# Reading a Nanobody Interface, One Swap at a Time: TlpA Family Protein Disulfide Reductase from *Massilia*

Target, TlpA family protein disulfide reductase: MKFRAARWLSCLAGLVLAGAAHAATVPAPGQQVALPQLAAAAGVSPSLMQGKVVVVAWFASWCPYCMHEAPQLQRLFAANQDRIVVVGVNVEKGDPGQAAKVKEWVARFGWTFPVVLDGTALERVTGKPKGIPSMVVLGRSGVVHQVESGEMLDEDFEDIAAFARREVP

Starting binder, a nanobody numbered sequentially along the chain: QVQLQESGGGLVQPGGSLRLSCAASGSIGRIYKMGWYRQVPGKERELVATIDDAGVEEFADSARGRFTISRGNAKNTVYLQMNNLKPEDTAVYYCWSVFLGRHARNTWGQGTQVTVSS

Folding the sequences together gives this model.
Amino acid sequence: MKFRAARWLSCLAGLVLAGAAHAATVPAPGQQVALPQLAAAAGVSPSLMQGKVVVVAWFASWCPYCMHEAPQLQRLFAANQDRIVVVGVNVEKGDPGQAAKVKEWVARFGWTFPVVLDGTALERVTGKPKGIPSMVVLGRSGVVHQVESGEMLDEDFEDIAAFARREVP
Amino acid sequence: QVQLQESGGGLVQPGGSLRLSCAASGSIGRIYKMGWYRQVPGKERELVATIDDAGVEEFADSARGRFTISRGNAKNTVYLQMNNLKPEDTAVYYCWSVFLGRHARNTWGQGTQVTVSS
Repeated sequence: MKFRAARWLSCLAGLVLAGAAHAATVPAPGQQVALPQLAAAAGVSPSLMQGKVVVVAWFASWCPYCMHEAPQLQRLFAANQDRIVVVGVNVEKGDPGQAAKVKEWVARFGWTFPVVLDGTALERVTGKPKGIPSMVVLGRSGVVHQVESGEMLDEDFEDIAAFARREVP
Repeated sequence: QVQLQESGGGLVQPGGSLRLSCAASGSIGRIYKMGWYRQVPGKERELVATIDDAGVEEFADSARGRFTISRGNAKNTVYLQMNNLKPEDTAVYYCWSVFLGRHARNTWGQGTQVTVSS
């Protein structure tokens, strides 16, 4: 019992860790994201995410890579609505004409999933990506399955669909 | 990481001309698009002009016909030639660029003041 008393005094390192812990990076695969906090930060009902794979995708209207991915992201969502929810995050907060540019984008690519114009609160939950496009795929319990940085290929979208079929049978 | 440095701002009389320059430096990547926005204090930044890597230009209506945009031979520099300047052109002019590597990123310059004194 008595080594544990000395190690309890060493728990002061845990307090230092808690005080330093706001470097906002996207969490690694296997780390936990609290889905209720993610839903609140995205401005959507927690029931939208319940029992589903959650895909968070960052984009900008000026991003040609994001333009190439946008139809694929809609196809993934549309074909898998029973297993997957998608949340788009626009990174152009504070840029001129953001709302109009996002509206045109949504119309152009036929996006039918929620798009967040102010990702600040969401990024406190998921971390902030280094660049765009970026994507985080969460399992039904909020465990990070996959983090993509840069443009994705068609097989990457099929891999997400396959994961969702396994995760939500 | 990429940085943008503007130069060429200053004080000019109505009807005069200025040439703004912006040089990109830093990380390896392809410069996809460069351009200029401007901001009057208390107002939102607004487009002035952009030019992409294919030479396609875009201008705000207020700039069309009076301003020209071009890229330098090395393609890491953008120029805004402003002619027939008017007091309403008084603003801070910001260089803006989109860079392509594994990611797409955008960057703003620090701004250069243009003052057209009536």

Every structure and every binding outcome in these notes comes from computation; nothing here was measured at the bench.

## Trial 1: A104P

When A104P is modeled, the complex with the target is strongly destabilized. The binder's A104 sits in CDR3, where its small side chain rests against the target's C63 and its backbone hydrogen-bonds with the backbone of the target's I132. With P104 in place, the model can't settle on a placement for the binder, so there are no new contacts to read. A likely reason is that proline stiffens the chain and lacks a backbone N–H, which suits it poorly to a position whose backbone pairs with the target. The starting design remains the working design.

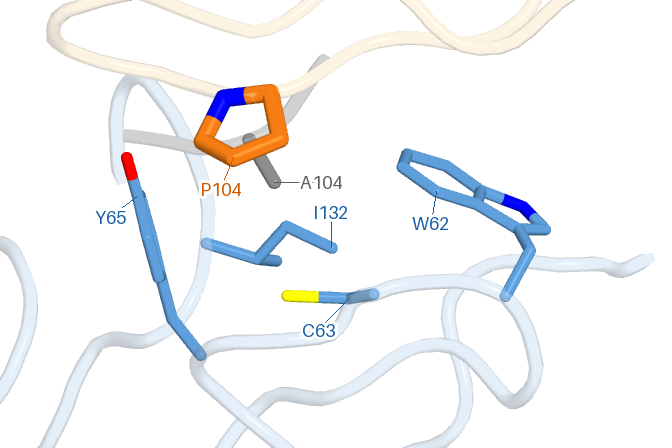
Close-up of A104P, with the old side chain in gray, the new one in orange and the target's W62, C63, Y65 and I132 in blue. Each close-up shows one of several predicted models, with close polar atoms joined by dashes; only those that persist from model to model count as bonds in the text.

## Trial 2: L100A

Variant L100A is predicted to be strongly affinity-lowering. The binder's L100, also in CDR3, lies against the target's P64 and Y65, two residues of the CPYC motif familiar from thioredoxin-like proteins. After the swap, no dependable binding arrangement comes out of the model. Alanine is nonpolar like leucine but much smaller, so the probable loss is greasy surface that covers P64 and Y65. The working design keeps L100.

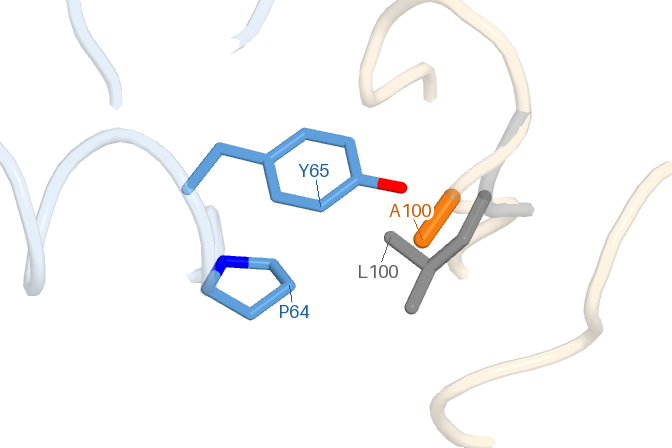
Close-up of L100A beside the target's P64 and Y65.

## Trial 3: Y32N

Following Y32N, this binder is predicted to bind the target far less tightly. Y32 is in CDR1, and its ring sits against the target's P64. The model finds no trustworthy position for the N32 version, so whatever N32 might touch stays unknown. Asparagine is polar and has no ring, and it probably makes a poor partner for the nonpolar face of a proline. Y32 stays in the working design.

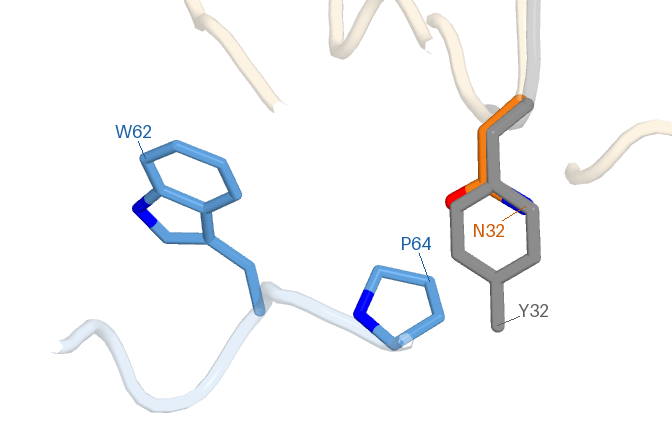
Close-up of Y32N, with the target's W62 and P64.

## Trial 4: W96M

Here's the takeaway for W96M: predicted binding deteriorates badly. The binder's W96, in CDR3, stacks its bulk against the target's W62. With M96, the computed complex loses its definition and offers no reliable contacts. Methionine is nonpolar too, so greasiness alone doesn't seem to be enough; the broad aromatic surface of tryptophan is probably what the target's W62 calls for. The working design is unchanged.

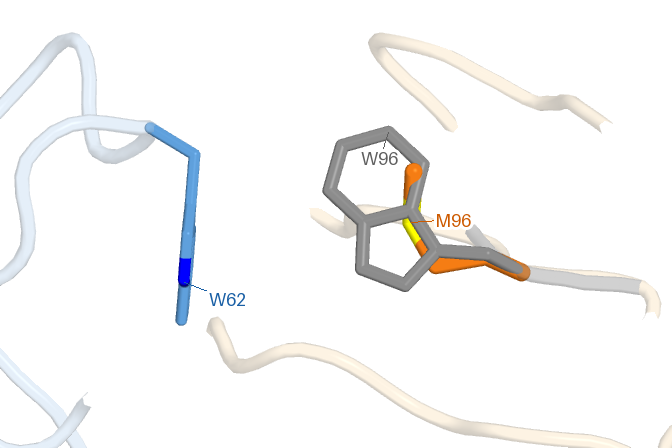
Close-up of W96M, with the variant laid onto the earlier design's pose beside the target's W62.

## Trial 5: L100K

As for L100K, the binder ends up binding much worse in the prediction. This is the CDR3 position from trial 2, where leucine covers the target's P64 and Y65. K100 leaves the model without a convincing bound arrangement. Lysine is long enough to reach, but it carries a positive charge, and burying that charge against a proline and a tyrosine ring is likely to be costly. The working design retains L100.

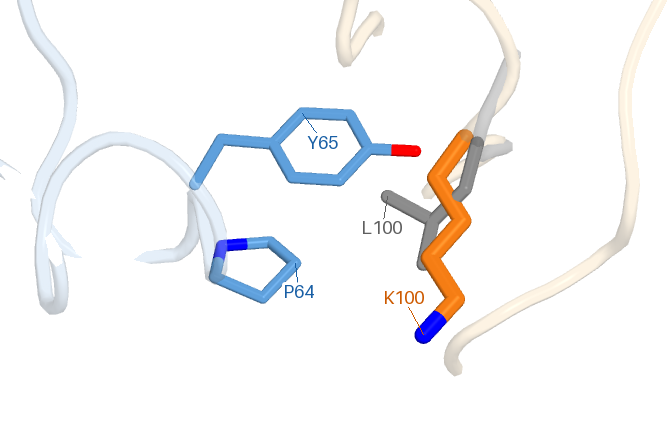
Close-up of L100K, with the target's P64 and Y65.

## Trial 6: Y32F

With Y32F, the association of this binder with the target seems to hold, according to the model. In CDR1, Y32 rests on the target's P64, and F32 does the same. The two side chains differ only by a hydroxyl group, so the inference is that the ring does the work here and the hydroxyl adds little. Since the swap brings no clear gain, it isn't carried forward, and the working design keeps Y32.

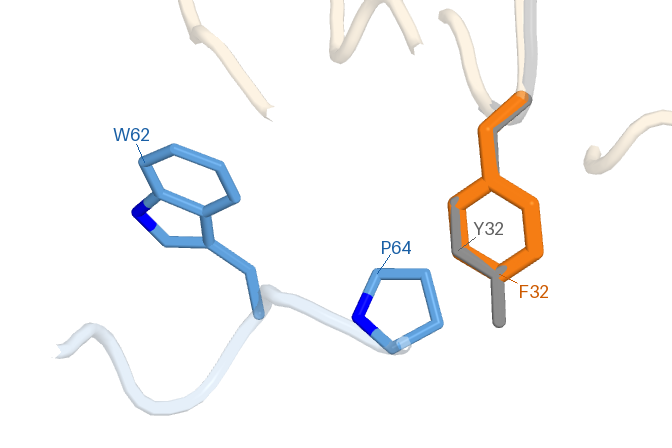
Close-up of Y32F, with the target's W62 and P64.

## Trial 7: V98T

When V98T is modeled, the complex with the target is strongly destabilized. V98 is a CDR3 residue of the binder that leans on the target's W62, the same tryptophan that W96 meets. For T98, the computed pose is too uncertain to interpret. Valine and threonine are close in size, so polarity is the likelier culprit: threonine puts a hydroxyl where valine has a methyl, next to a large aromatic surface. V98 stays.

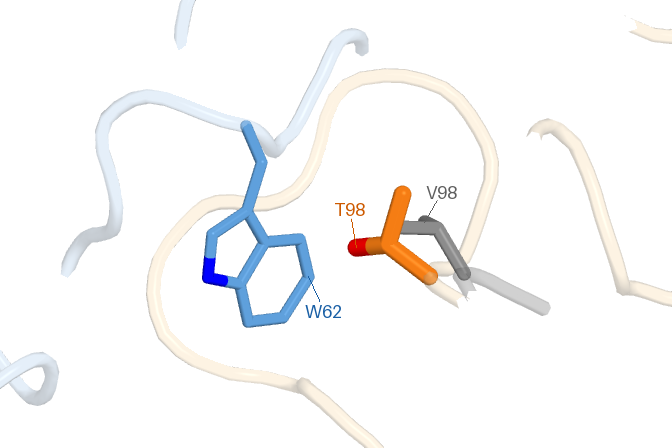
Close-up of V98T, with the variant laid onto the earlier design's pose beside the target's W62.

## Trial 8: Y32T

Variant Y32T is predicted to be strongly affinity-lowering. Back in CDR1, the swap removes the ring that lies on the target's P64 and leaves a small, partly polar side chain. The model again fails to place the binder with any confidence. Set beside Y32N and Y32F, the pattern is consistent: the version that keeps an aromatic ring holds, and the two without one don't. The working design still has Y32.

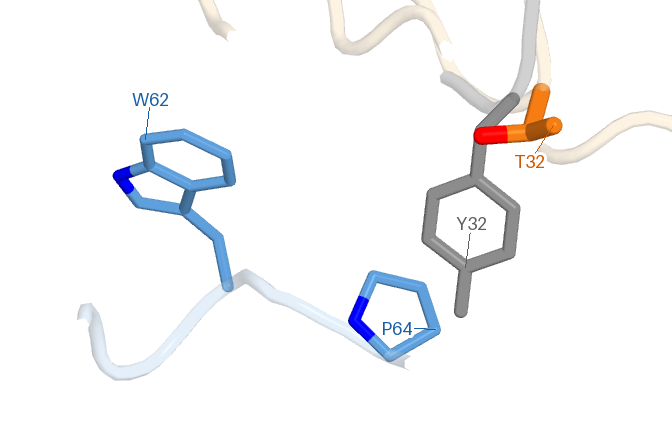
Close-up of Y32T, with the target's W62 and P64.

## Trial 9: N106D

Following N106D, this binder is predicted to bind the target more tightly. N106 sits late in CDR3 and touches the target's W62. D106 keeps that contact, but it also brings a negative charge close to the target's D95, which is negative as well. On its own, that proximity should be a cost, so the listed contacts don't explain the gain. Asparagine and aspartate are nearly the same size, which hints that the charge helps in some way the contacts don't show. D106 enters the working design.

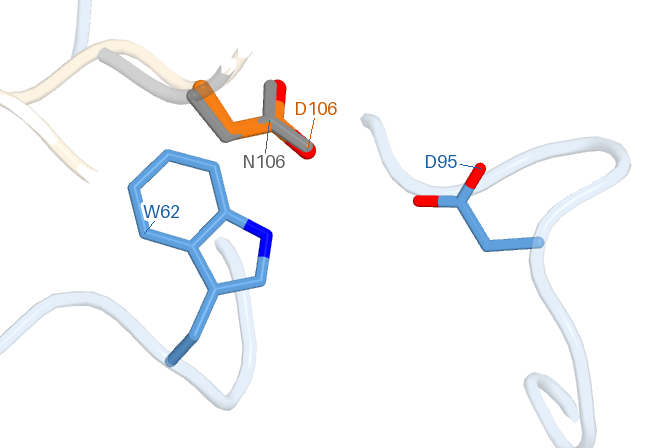
Close-up of N106D, with the target's W62 and D95.

## Trial 10: H103R

Here's the takeaway for H103R: predicted binding deteriorates. In the working design, the binder's H103, in CDR3, packs against the target's G131 and S149 and hydrogen-bonds to S149. R103 keeps all of these contacts, so they don't account for the decline. Arginine is longer and carries a full positive charge, and one or both may fit this spot poorly, though that is only an inference. The working design keeps H103 alongside D106.

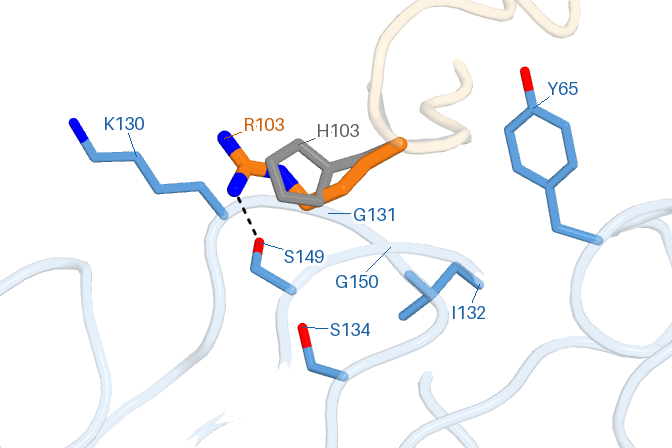
Close-up of H103R, with the target's Y65, K130, G131, I132, S134, S149 and G150.

## Trial 11: Y32F

As for Y32F, the binder ends up binding about as well as before, by prediction. This is the swap from trial 6, now made in a working design that carries D106. F32 once more takes over the contact that Y32 makes with the target's P64. The same reading applies: an aromatic ring appears to be sufficient, with or without its hydroxyl. Y32 is kept, as there is no clear advantage in changing it.

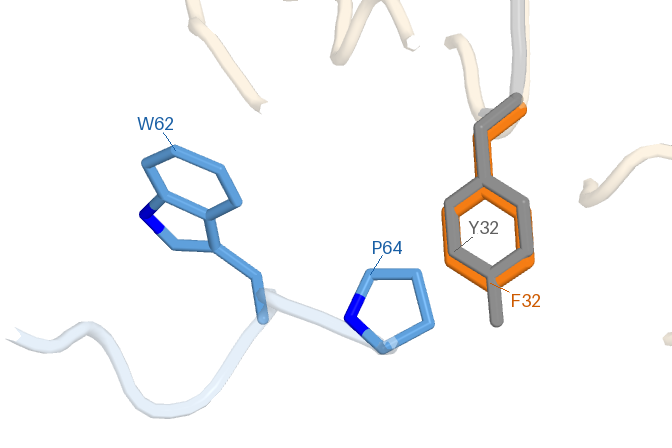
Close-up of Y32F in the design carrying D106, with the target's W62 and P64.

## Trial 12: L100F

With L100F, the association of this binder with the target seems to deteriorate severely in the model. L100 covers the target's P64 and Y65 from CDR3; with F100, no well-defined complex emerges. Phenylalanine is as nonpolar as leucine, so polarity can't be the problem. Its flat, larger ring may simply not fit the space that leucine fills. The working design holds on to L100.

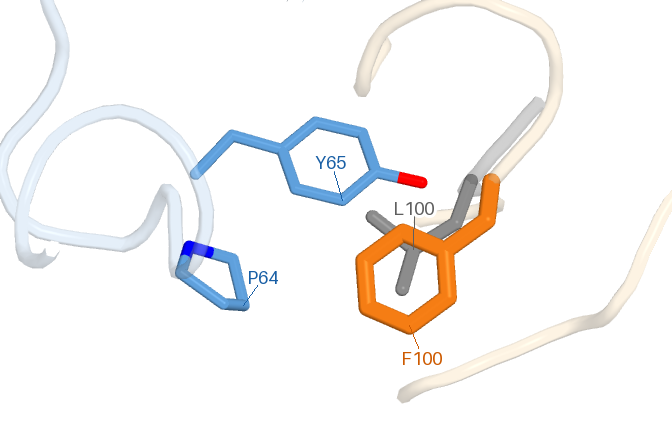
Close-up of L100F, with the target's P64 and Y65.

## Trial 13: L100M

When L100M is modeled, the complex with the target is destabilized, though less drastically than with the other swaps tried so far at this position. M100 still lies against both P64 and Y65 of the target, so the contacts alone don't reveal the cost. Methionine is nonpolar and similar in bulk, but it is unbranched and more flexible, which may make for a looser fit. L100 remains in the working design.

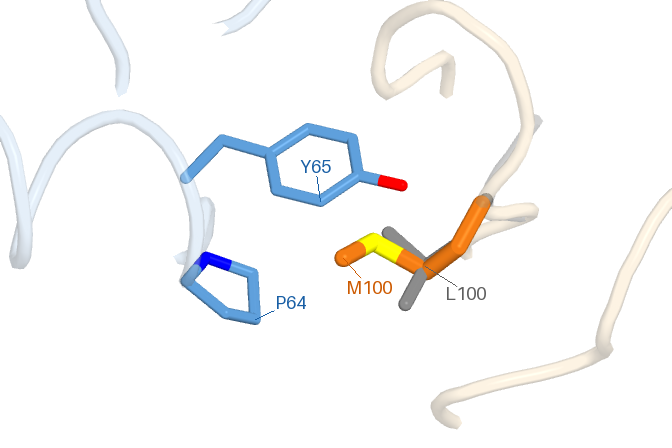
Close-up of L100M, with the target's P64 and Y65.

## Trial 14: L100Y

Variant L100Y is predicted to be strongly affinity-lowering. Leucine's place against the target's P64 and Y65 now goes to a large ring with a hydroxyl, and the model no longer produces a pose worth reading. As with L100F, the likely trouble is a bulky aromatic group in a spot that accepts leucine's compact, branched shape. The working design doesn't change.

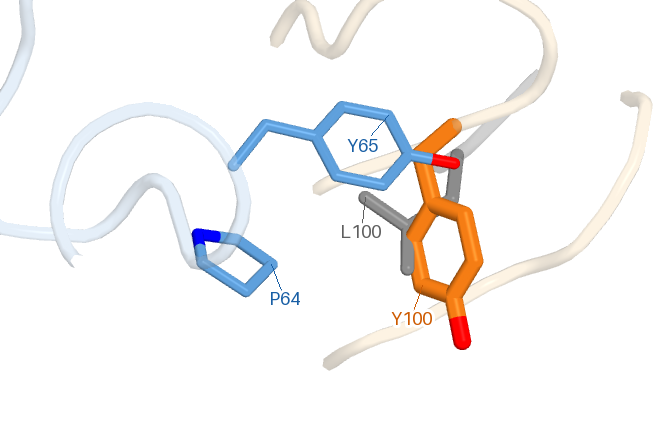
Close-up of L100Y, with the target's P64 and Y65.

## Trial 15: D106T

Following D106T, this binder is predicted to bind the target less tightly. D106, in CDR3, touches the target's W62 and sits near the like-charged D95. T106 keeps the W62 contact and removes the charge clash, yet the prediction still worsens. That fits the hint from N106D that a negative charge is useful here, but the contacts don't show where its benefit arises. The working design keeps D106.

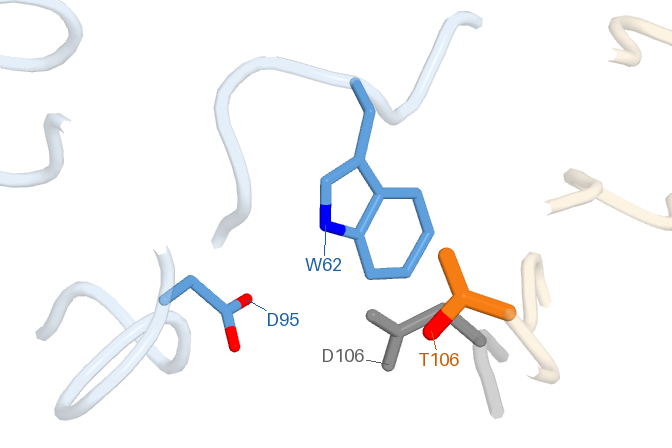
Close-up of D106T, with the target's W62 and D95.

## Trial 16: H103T

Here's the takeaway for H103T: predicted binding improves. H103 packs on the target's G131 and S149 and hydrogen-bonds to S149. T103 gives up that hydrogen bond but packs on I132 as well as G131 and S149. Threonine is smaller than histidine, and a compact, uncharged side chain may settle more easily here, which would also fit the poor showing of the long, charged R103. T103 joins D106 in the working design.

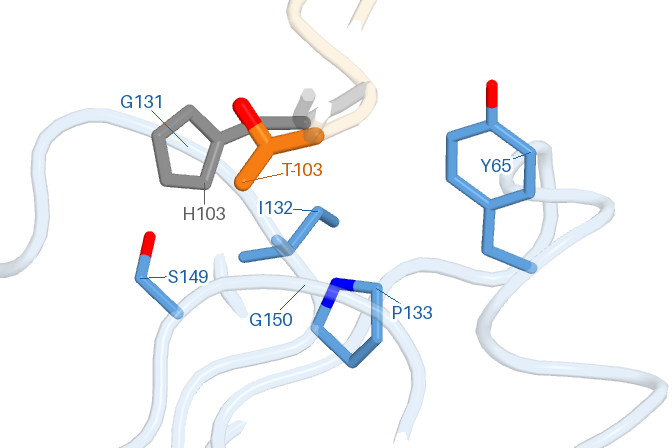
Close-up of H103T, with the target's Y65, G131, I132, P133, S149 and G150.

## Trial 17: L100Y

As for L100Y, the binder ends up binding much worse, again by prediction. The swap repeats trial 14, this time with T103 in the working design. Now a pose can be read: Y100 still meets the target's Y65 but loses P64. The bulky ring probably can't cover both residues as leucine does. L100 stays.

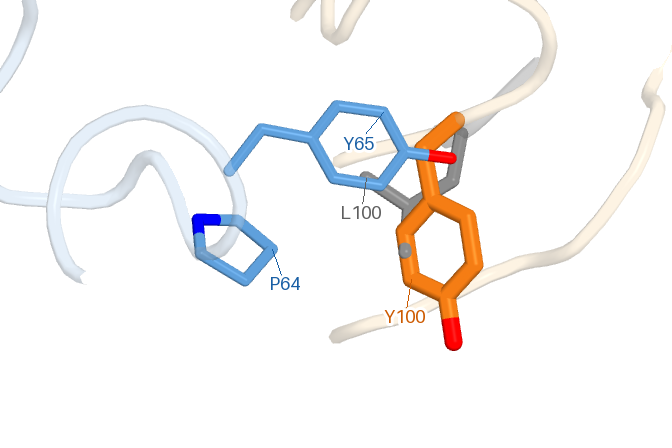
Close-up of L100Y in the design carrying T103, with the target's P64 and Y65.

## The final design

The best design overall is the starting nanobody with two swaps, N106D and H103T. Together they give a predicted improvement that is large relative to the start, and each was also predicted to help when it was added.

Final binder: QVQLQESGGGLVQPGGSLRLSCAASGSIGRIYKMGWYRQVPGKERELVATIDDAGVEEFADSARGRFTISRGNAKNTVYLQMNNLKPEDTAVYYCWSVFLGRTARDTWGQGTQVTVSS

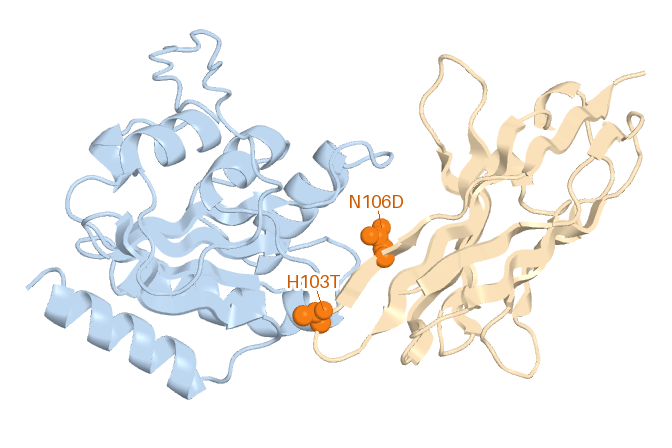
The whole final complex, with the target in pale blue, the binder in pale orange and the side chains that differ from the start as orange spheres.

## What this target wants from a binder

The predictions favor a largely nonpolar, closely fitted CDR3, supported by one aromatic residue in CDR1. The target's W62 is met by the binder's W96 and V98. Losing the aromatic bulk at 96 or the purely nonpolar side chain at 98 is predicted to be very costly, although only one replacement was tried at each.

The target's P64 and Y65 want leucine at position 100. Small, charged and aromatic replacements all fare far worse, and even methionine, which keeps both contacts, falls short. At position 32, P64 wants an aromatic ring: tyrosine and phenylalanine are about equal, while asparagine and threonine fail.

Around the target's G131, I132 and S149, position 103 favors compact, uncharged threonine over histidine, and arginine does worse than histidine. Next door, A104 pairs its backbone with I132, and proline should be avoided there. At position 106, aspartate is favored over both asparagine and threonine, despite its closeness to the target's D95; treat that as an observation still waiting for an explanation.

Some contacts in the final model were never tested by a swap: Y37 against the target's P96, the backbone hydrogen bond from G101 to Y65, and the side-chain hydrogen bond from R105 to the backbone of K130. They are reasonable to preserve, but their worth is unproven.

One general lesson stands out. Keeping the same contacts doesn't guarantee the same predicted binding, as H103R, L100M and D106T all show. A contact list tells you where to look; size, shape, charge and polarity help you form the next guess.